The starting design is an antibody Fv modelled against IbaG, an acid stress protein from Enterobacterales, and it sits across a mostly helical face of that target. Every structure and binding outcome here is a computed prediction, and none has been measured in an assay.

Target sequence: MENHEIQTVLMNALSLQEAHVSGDGSHFQVIAVGEVFDGMSRVKKQQAVYGPLAEYIADNRIHALSIKAYTPQEWARDRKLNGF

Starting design: VH: EVQLQESGPSLVKPSQTLSLTCSVTGDSVSLNRLSWIRKFPGNKLEYMGYIDLDGSIAYHPSLKSRISITRDTSKNQHYLQLSSVTTEDTATYYCANDHTGYWGEGTLVTVSA VL: DIVLTQSPATLSVTPGDSVSLSCRASQSVGLALHWYQQKSHESPRLLIKYSFIQASGIPSRFSGSGSGTDFTLSINSVETEDFGMYFCQQSLKSPFTFGGGTKLEIK

Backbone model:
């Protein structure tokens, strides 16, 4: 899968405000920013992002995935630390 | 507003090919996982298959020999073809976007001699 | 195929009651379990995705929980517009499958 395809899947499935995907076609890094994460623990946010991608991992379209998930408020604070 | 609308014949004879079109407005077929689901008499739902945004396809194994799901990005449509139909293929057919959870209105297809 | 078994088949309640609907998978589906509502003559409407995430525009009285093989849809204080059919669906392993449904009806 390509970075923009993973971005599109996540934006659609979770109604995210932003998604930033980098990777080499098999190992991907995801930053997801969405109001859906409000009130969630760190573990629950990661589970929410993993959900829409789980089948792609199971059928080897994604080999490895690292996730950072933020509310828009958290992202406004942390975006520069991630190079944005 | 995102909308999906099924179209095609309501009556098909046994052994023929059922062909359905899903017309999508407010979103792009090339950016979504698009699926076909059918509801049999008696309220049983069957997930028939999908075409994903990367062009990959998955079909229900029991349908694999007679199903084809395709898309046309210039018309913003996706299609179901089911060959060699029998009366057991009588159902309401829906197209859907798997990630947003939006479904079309459905179209009843009756297979009858 | 992963079989999803919903129980009860029919649930009769009075508006204002709180209820739970069960979906059990024949093998683990992780969190890839979704809940749909379908009213007479309407298309299915997604309520809960990935076990616990509310779909857009869904009232807060609907919630979901569970992982692996046992899943629950909860409706706090059922309203008259909530009566209808409820289906679970798994999307971990092809072929994706639906449960047989639970009918929620007025007592």
């Amino acid at each position: 899968m390509e970075n923009h395809e993973i971005q599109t899947v996540l934006m659609n499935a979770l109604s995210l405000q932003e998604a930033h995907v980098s990777g080499d076609g098999s190992h991907f890094q995801v930053i997801a920013v969405g109001e859906v994460f409000d009130g969630m623990s760190r573990v629950k946010k990661q589970q929410a992002v993993y959900g829409p991608l789980a089948e792609y991992i199971a059928d080897n379209r994604i080999h490895a995935l690292s996730i950072k998930a933020y509310t828009p408020q958290e992202w406004a604070r942390d975006r520069k630390l991630n190079g944005f | 507003e995102v909308q999906l609308q099924e179209s095609g014949p309501s009556l098909v004879k046994p052994s023929q090919t059922l062909s359905l079109t899903c017309s999508v407005t407010g979103d792009s077929v090339s950016l979504n996982r698009l699926s076909w689901i059918r509801k049999f008499p008696g309220n049983k739902l069957e997930y028939m298959g999908y075409i994903d945004l990367d062009g990959s396809i998955a079909y229900h194994p029991s349908l694999k020999s007679r199903i084809s799901i395709t898309r046309d990005t210039s018309k913003n449509q996706h299609y179901l073809q089911l060959s060699s139909v029998t009366t057991e293929d009588t159902a309401t057919y829906y197209c859907a976007n798997d990630h947003t959870g939006y479904w079309g209105e459905g179209t009843l297809v009756t297979v009858s001699a | 195929d992963i079989v999803l078994t919903q129980s009860p088949a029919t649930l009769s309640v009075t508006p204002g009651d709180s209820v739970s609907l069960s979906c059990r998978a024949s093998q683990s589906v992780g969190l890839a379990l979704h809940w749909y509502q379908q009213k007479s003559h309407e298309s299915p409407r997604l309520l809960i995705k990935y076990s616990f995430i509310q779909a857009s525009g869904i009232p807060s009285r609907f919630s979901g929980s569970g992982s692996g093989t046992d899943f629950t849809l909860s409706i706090n204080s059922v309203e008259t517009e909530d009566f209808g059919m409820y289906f679970c669906q798994q999307s971990l392993k092809s072929p994706f499958t639906f449960g047989g449904g639970t009918k929620l009806e007025i007592k």

Residues are numbered sequentially along each chain, without an antibody numbering scheme. Binder residues are labelled heavy or light.

Heavy Leu31, Asn32, Leu53 and His99 cover the target's helix from Glu5 to Ala13. Heavy Arg33 forms a salt bridge with the target's Glu55, while heavy Asp52 and Asp54 pair with its Arg61. The light chain, chiefly through CDR-L2, lies over the target between Met40 and Pro52. Each candidate is built on the best design so far, the baseline, and compared with it.

Heavy Ser30Ala/Tyr50His is predicted to stabilize the complex. Heavy position 30 has no lasting contact with the target in either form. Heavy Tyr50, in CDR-H2, hydrogen bonds to the target's Glu55 and Arg61, and the shorter histidine gives up both bonds. The contacts do not explain the gain, and neither substitution can be credited alone. Both enter the baseline.

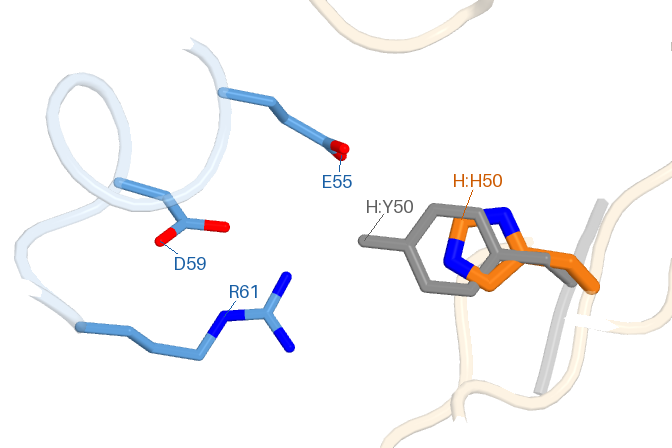
Heavy Tyr50His near the target's Glu55, Asp59 and Arg61, with the old side chain in gray, the new one in orange and target residues in blue. Each close-up shows one of several predicted models, with close polar atoms joined by dashes; a bond that most other predictions lack is treated as absent in the text.

Heavy Ser56Glu is a predicted regression from the baseline. This CDR-H2 serine hydrogen bonds to the target's Arg61, whereas glutamate only rests against it, with no salt bridge. Elsewhere, heavy His99 gains a bond to the target's Tyr56 and light Phe52 loses touch with its Gln47. A long acidic side chain may fit poorly so close to heavy Asp52 and Asp54. Serine stays.

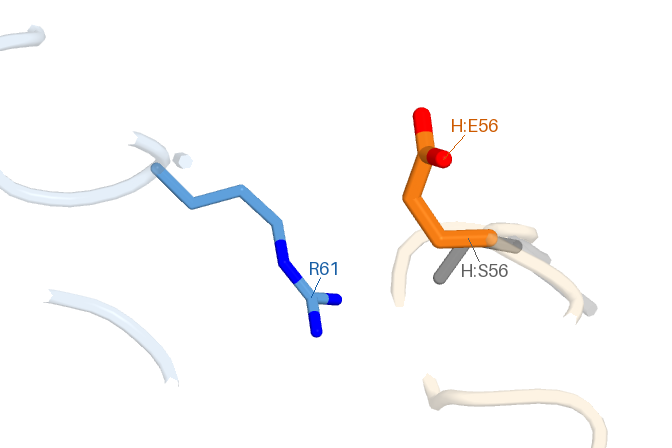
Heavy Ser56Glu beside the target's Arg61.

With heavy Asp52Trp/light Phe52Gln, the binder is expected to hold the target far less firmly, and no reliable pose emerges. Heavy Asp52 supplies a hydrogen bond to the target's Tyr56 and a salt bridge to its Arg61, and tryptophan brings bulk without the charge. Light Phe52 covers the target's Met40, Lys44, Gln47 and Ala48, where glutamine offers less nonpolar surface. Either could be responsible, and both are dropped.

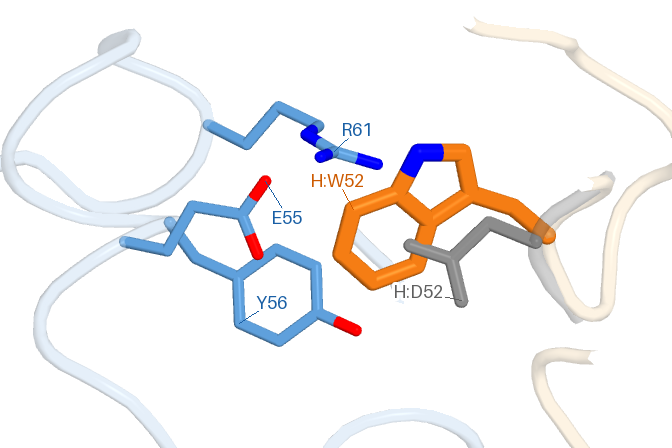
Heavy Asp52Trp, overlaid on the baseline pose, with the target's Glu55, Tyr56 and Arg61.

Checked in silico, heavy His99Tyr/light Ser51Ala looks like an upgrade. In CDR-H3, heavy His99 lies against the target's Val9 and Ala13. Tyrosine keeps those contacts, adds the target's Asn12 and hydrogen bonds to its Tyr56. A larger ring with a polar tip plausibly suits this spot. Light position 51 stays clear of the target, though its share is not tested separately. Both substitutions carry forward.

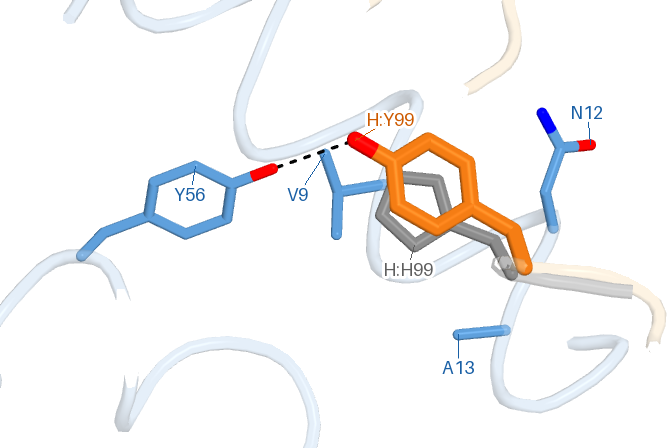
Heavy His99Tyr among the target's Val9, Asn12, Ala13 and Tyr56.

Heavy Leu31Phe/Ser56Thr leaves the predicted stability about unchanged. At heavy position 31 in CDR-H1, phenylalanine meets the target's Thr8 just as leucine does, and the backbone still bonds to its Asn12. Heavy Thr56 trades serine's hydrogen bond for simple contact with the target's Arg61, and heavy Asp52 settles against the target's Tyr56. The baseline stands.

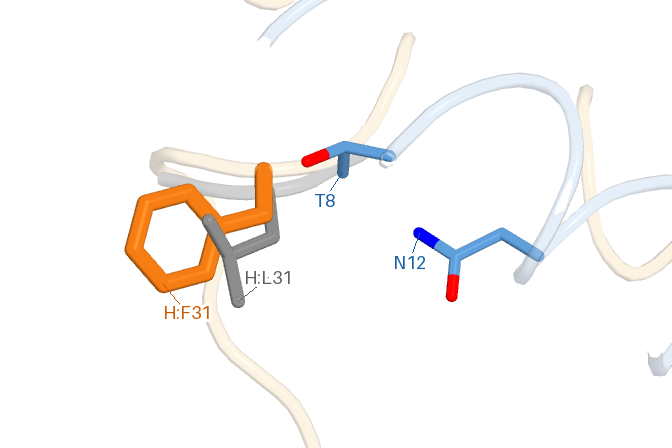
Heavy Leu31Phe beside the target's Thr8 and Asn12.

Heavy Ala30Ser/light Gln54Arg brings no real predicted change from the baseline. Neither position touches the target consistently, before or after. Since this candidate restores the original heavy Ser30, it hints that the earlier gain owed more to heavy His50, although the accompanying arginine leaves that uncertain. Neither substitution is kept.

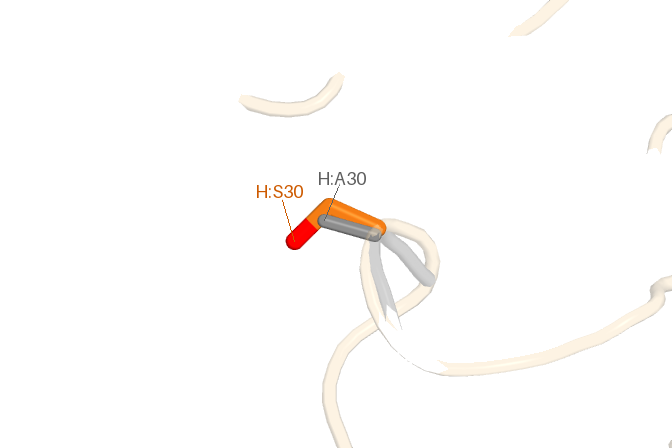
Heavy Ala30Ser, with no target residue close enough to draw.

With light Leu31Ile, the modelled binder holds the target less firmly. This CDR-L1 leucine leans on the target's Gln47, and isoleucine keeps that contact while also reaching its Gly51. The contacts alone do not account for the decline. Isoleucine branches closer to the backbone, which may fit the loop less comfortably. Leucine remains.

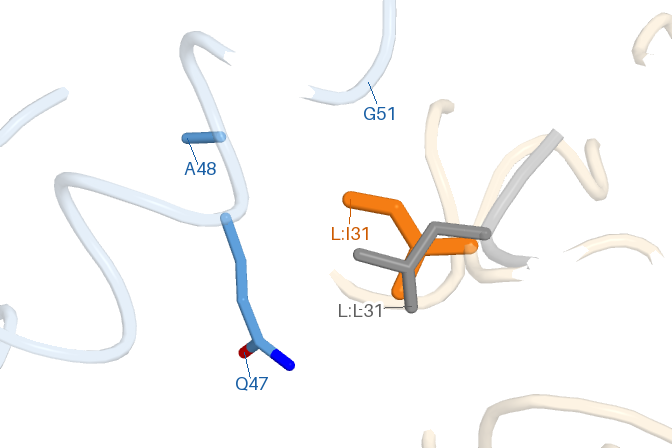
Light Leu31Ile near the target's Gln47, Ala48 and Gly51.

Light Phe96His looks like an upgrade in the model. In CDR-L3, phenylalanine only grazes the target's Glu55, while histidine sits against it and forms a hydrogen bond. Heavy Asp52 also gains close contact with the target's Tyr56. A compact polar ring is probably a better neighbour for a carboxylate than a purely nonpolar one. Light His96 joins the baseline.

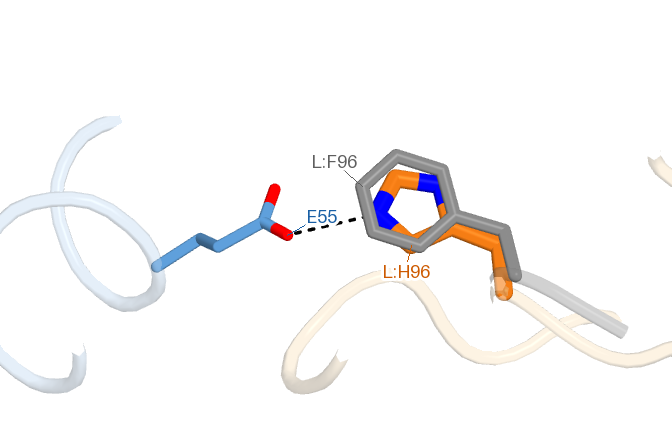
Light Phe96His beside the target's Glu55.

Light Leu31Ser/Tyr50Lys is predicted to destabilize the complex severely, leaving no dependable pose. In the baseline, light Leu31 meets the target's Gln47 and light Tyr50 lies over its Gly51 and Pro52. Glycine and proline offer a shallow surface well suited to an aromatic ring. A small serine and a flexible, charged lysine probably cover this region poorly, though their effects cannot be separated. Both are discarded.

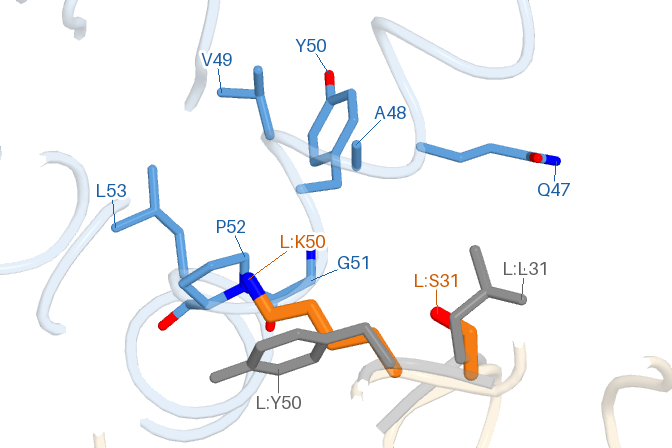
Light Leu31Ser/Tyr50Lys, overlaid on the baseline pose, along the target's Gln47 to Leu53.

For light Ser91Arg, the prediction is essentially level with the baseline. This CDR-L3 serine only brushes the target's Glu55, and arginine does no more. A positive charge near an acidic residue does not guarantee a salt bridge, and none appears here. Serine is retained.

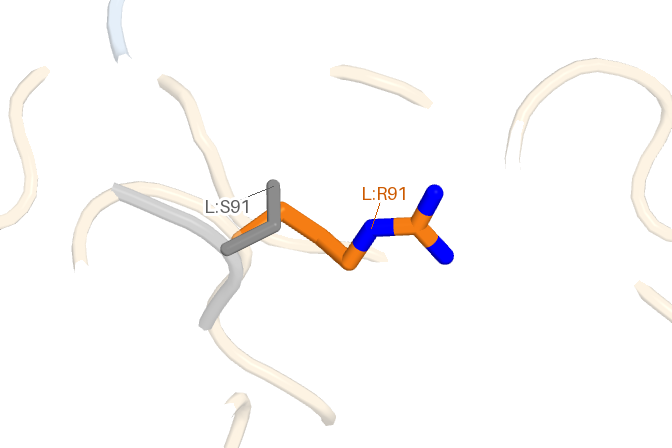
Light Ser91Arg, with no target residue near enough to be shown.

With heavy Arg33Tyr/light Tyr50Trp, the predicted hold on the target is much weaker. Heavy Tyr33 loses arginine's salt bridge to the target's Glu55 and its hydrogen bond to the target's Tyr56. Light Trp50 still covers the target's Gly51 and Pro52, adds its Ala13 and Leu14, and bonds to the Ala13 backbone. Light Lys49 and Ile53 gain contacts too, but heavy Leu31 and Asn32 release the target's Thr8 and Asn12. The light chain's gains apparently cannot offset the heavy chain's losses, and neither substitution is adopted.

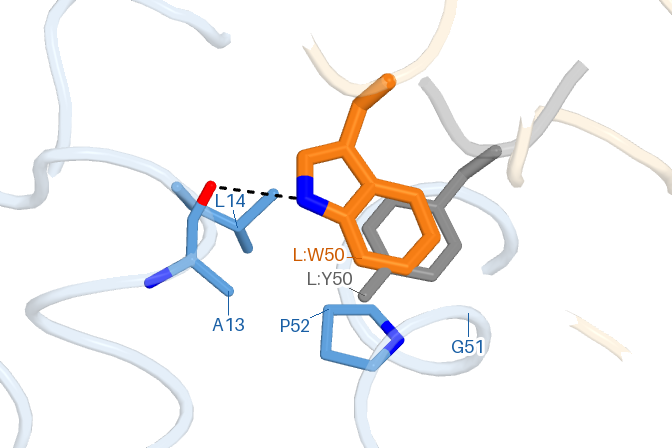
Light Tyr50Trp with the target's Ala13, Leu14, Gly51 and Pro52.

Heavy Ser56Thr, now on its own, looks like a wash in silico. Threonine loses the hydrogen bond to the target's Arg61 and keeps only a glancing contact. That bond therefore seems dispensable, so the earlier setback with glutamate more likely reflects its length or charge. The baseline keeps serine.

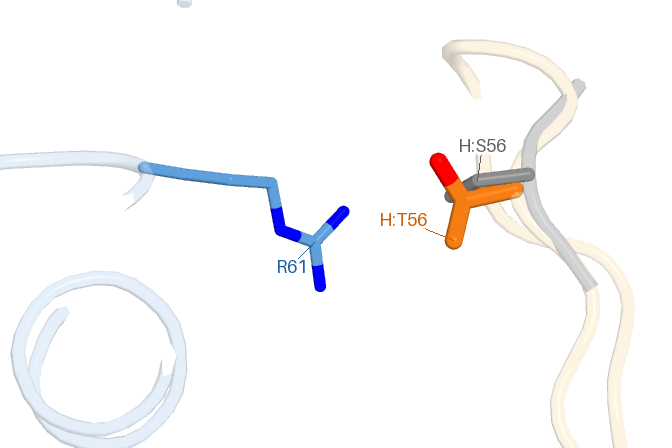
Heavy Ser56Thr next to the target's Arg61.

Light His96Tyr destabilizes the modelled complex. Tyrosine still hydrogen bonds to the target's Glu55 but lacks histidine's snug fit against it. Heavy Asp52 also loses its packing against the target's Tyr56, and heavy Tyr99 leaves the target's Ala13. Taken with the phenylalanine result, this suggests the site needs both polarity and a compact ring. Histidine stays.

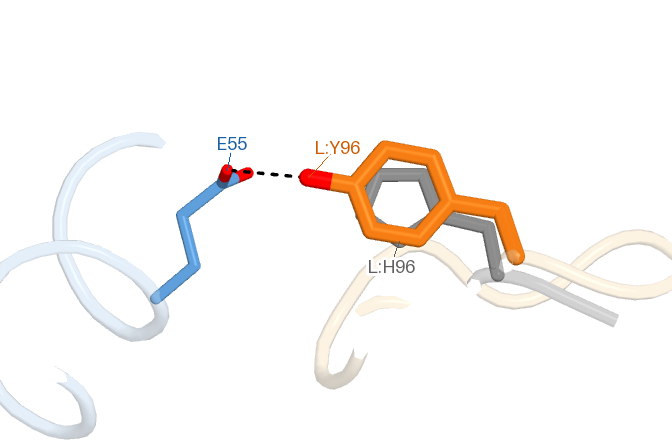
Light His96Tyr beside the target's Glu55.

Light Ile53Ser/Leu92Asn is a large predicted regression, and the model cannot place the binder with confidence. In the baseline, light Ile53 in CDR-L2 rests on the target's Ala48, and light Leu92 in CDR-L3 on its Ala54. Alanine's methyl group gives a polar side chain nothing to bond with, so losing nonpolar cover is a likely cause, at one site or both. The pair is set aside.

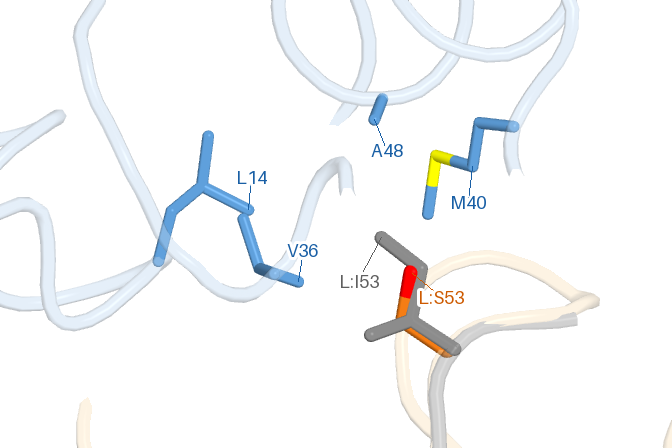
Light Ile53Ser, overlaid on the baseline pose, near the target's Leu14, Val36, Met40 and Ala48.

With heavy Tyr99Arg/light Phe52Leu, the binder is predicted to grip far less firmly. Heavy Arg99 keeps contact with the target's Val9 but loses its Asn12, Ala13 and Tyr56. Light Leu52 merely skims the target's Lys44, leaving the rest of phenylalanine's patch uncovered. Heavy Leu31 also loses its backbone bond to the target's Asn12, and light Ile53 lifts off the target's Ala48. Both rings appear useful, though their contributions cannot be separated, and both remain.

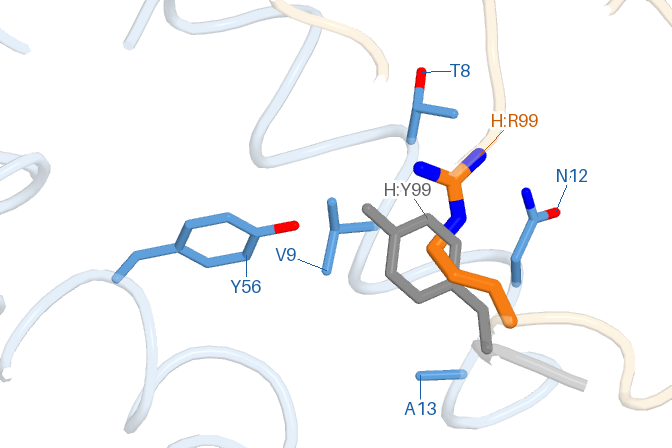
Heavy Tyr99Arg with the target's Thr8, Val9, Asn12, Ala13 and Tyr56.

Computationally, heavy Asp54Glu looks like a wash. This CDR-H2 aspartate forms a salt bridge with the target's Arg61 but lies near the like charge of its Glu5. Glutamate keeps the bridge and avoids that close approach, with no clear benefit, which suggests the repulsion costs little. Aspartate is kept.

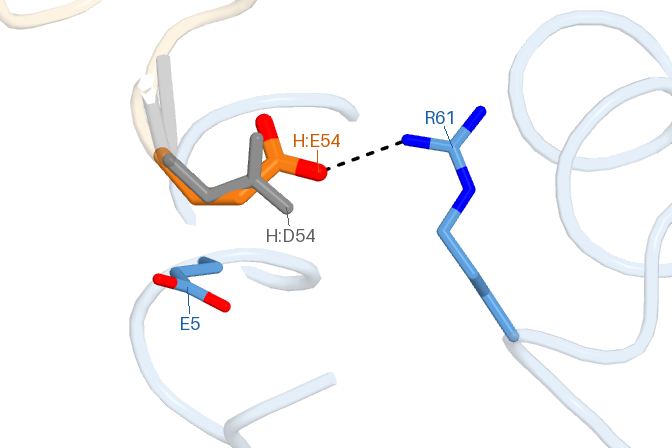
Heavy Asp54Glu with the target's Glu5 and Arg61.

Heavy Leu31Pro/light Leu92Phe is predicted to destabilize the complex sharply. Heavy Pro31 hardly reaches the target's Thr8 and loses the backbone bond to its Asn12, perhaps because proline constrains the loop and lacks an amide hydrogen. Light Phe92 leaves the target's Ala54 and just grazes its Glu55. Heavy Thr100 picks up the target's Asn12, but heavy Arg33 loses its bond to the target's Tyr56. Either substitution could drive the decline, and neither is kept.

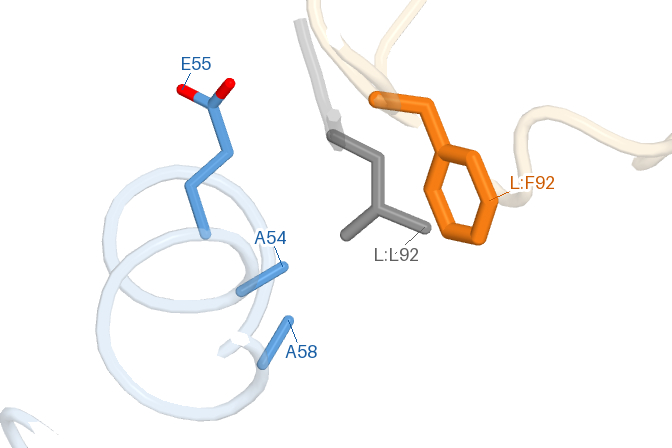
Light Leu92Phe near the target's Ala54, Glu55 and Ala58.

The best design overall carries heavy Ser30Ala/Tyr50His/His99Tyr and light Ser51Ala/Phe96His. It is predicted to bind far better than the starting design, with a confidently modelled interface.

Final design: VH: EVQLQESGPSLVKPSQTLSLTCSVTGDSVALNRLSWIRKFPGNKLEYMGHIDLDGSIAYHPSLKSRISITRDTSKNQHYLQLSSVTTEDTATYYCANDYTGYWGEGTLVTVSA VL: DIVLTQSPATLSVTPGDSVSLSCRASQSVGLALHWYQQKSHESPRLLIKYAFIQASGIPSRFSGSGSGTDFTLSINSVETEDFGMYFCQQSLKSPHTFGGGTKLEIK

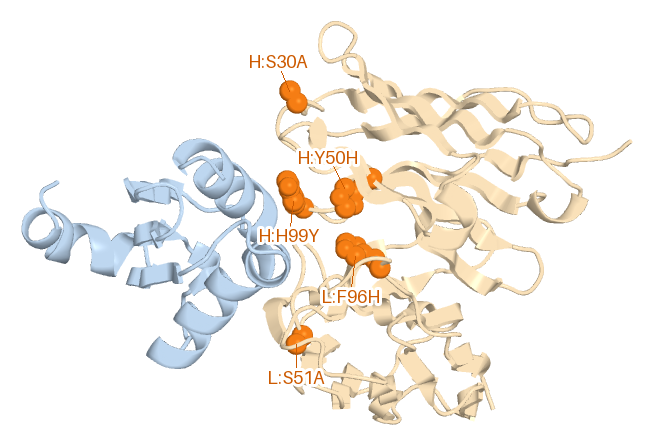
The whole final complex, with the target in pale blue, the binder in pale orange and side chains that differ from the start as orange spheres.

Around the target's Glu55, Tyr56 and Arg61, the predictions favor well-fitted polar partners: heavy Arg33, heavy Asp52, an acidic residue at heavy 54 and a compact histidine at light 96. Along the target's Thr8 to Ala13, they favor tyrosine at heavy 99, with heavy Leu31 and Asn32 preserving the hydrogen bonds to the target's Asn12. Heavy 56 accepts serine or threonine.

Between the target's Met40 and Ala54, the predictions favor aromatic and nonpolar cover, with rings at light 50 and 52, leucines at light 31 and 92, and isoleucine at light 53. Much of that evidence comes from paired substitutions, so it supports the overall pattern more firmly than any single position.

The clearest things to avoid are glutamate at heavy 56, isoleucine at light 31 and the larger rings at light 96. Candidates that strip charge from heavy 33 or 52, put proline at heavy 31, or make the light chain's nonpolar cover polar also fare poorly in the model. Extra contacts alone do not earn a better prediction against this target.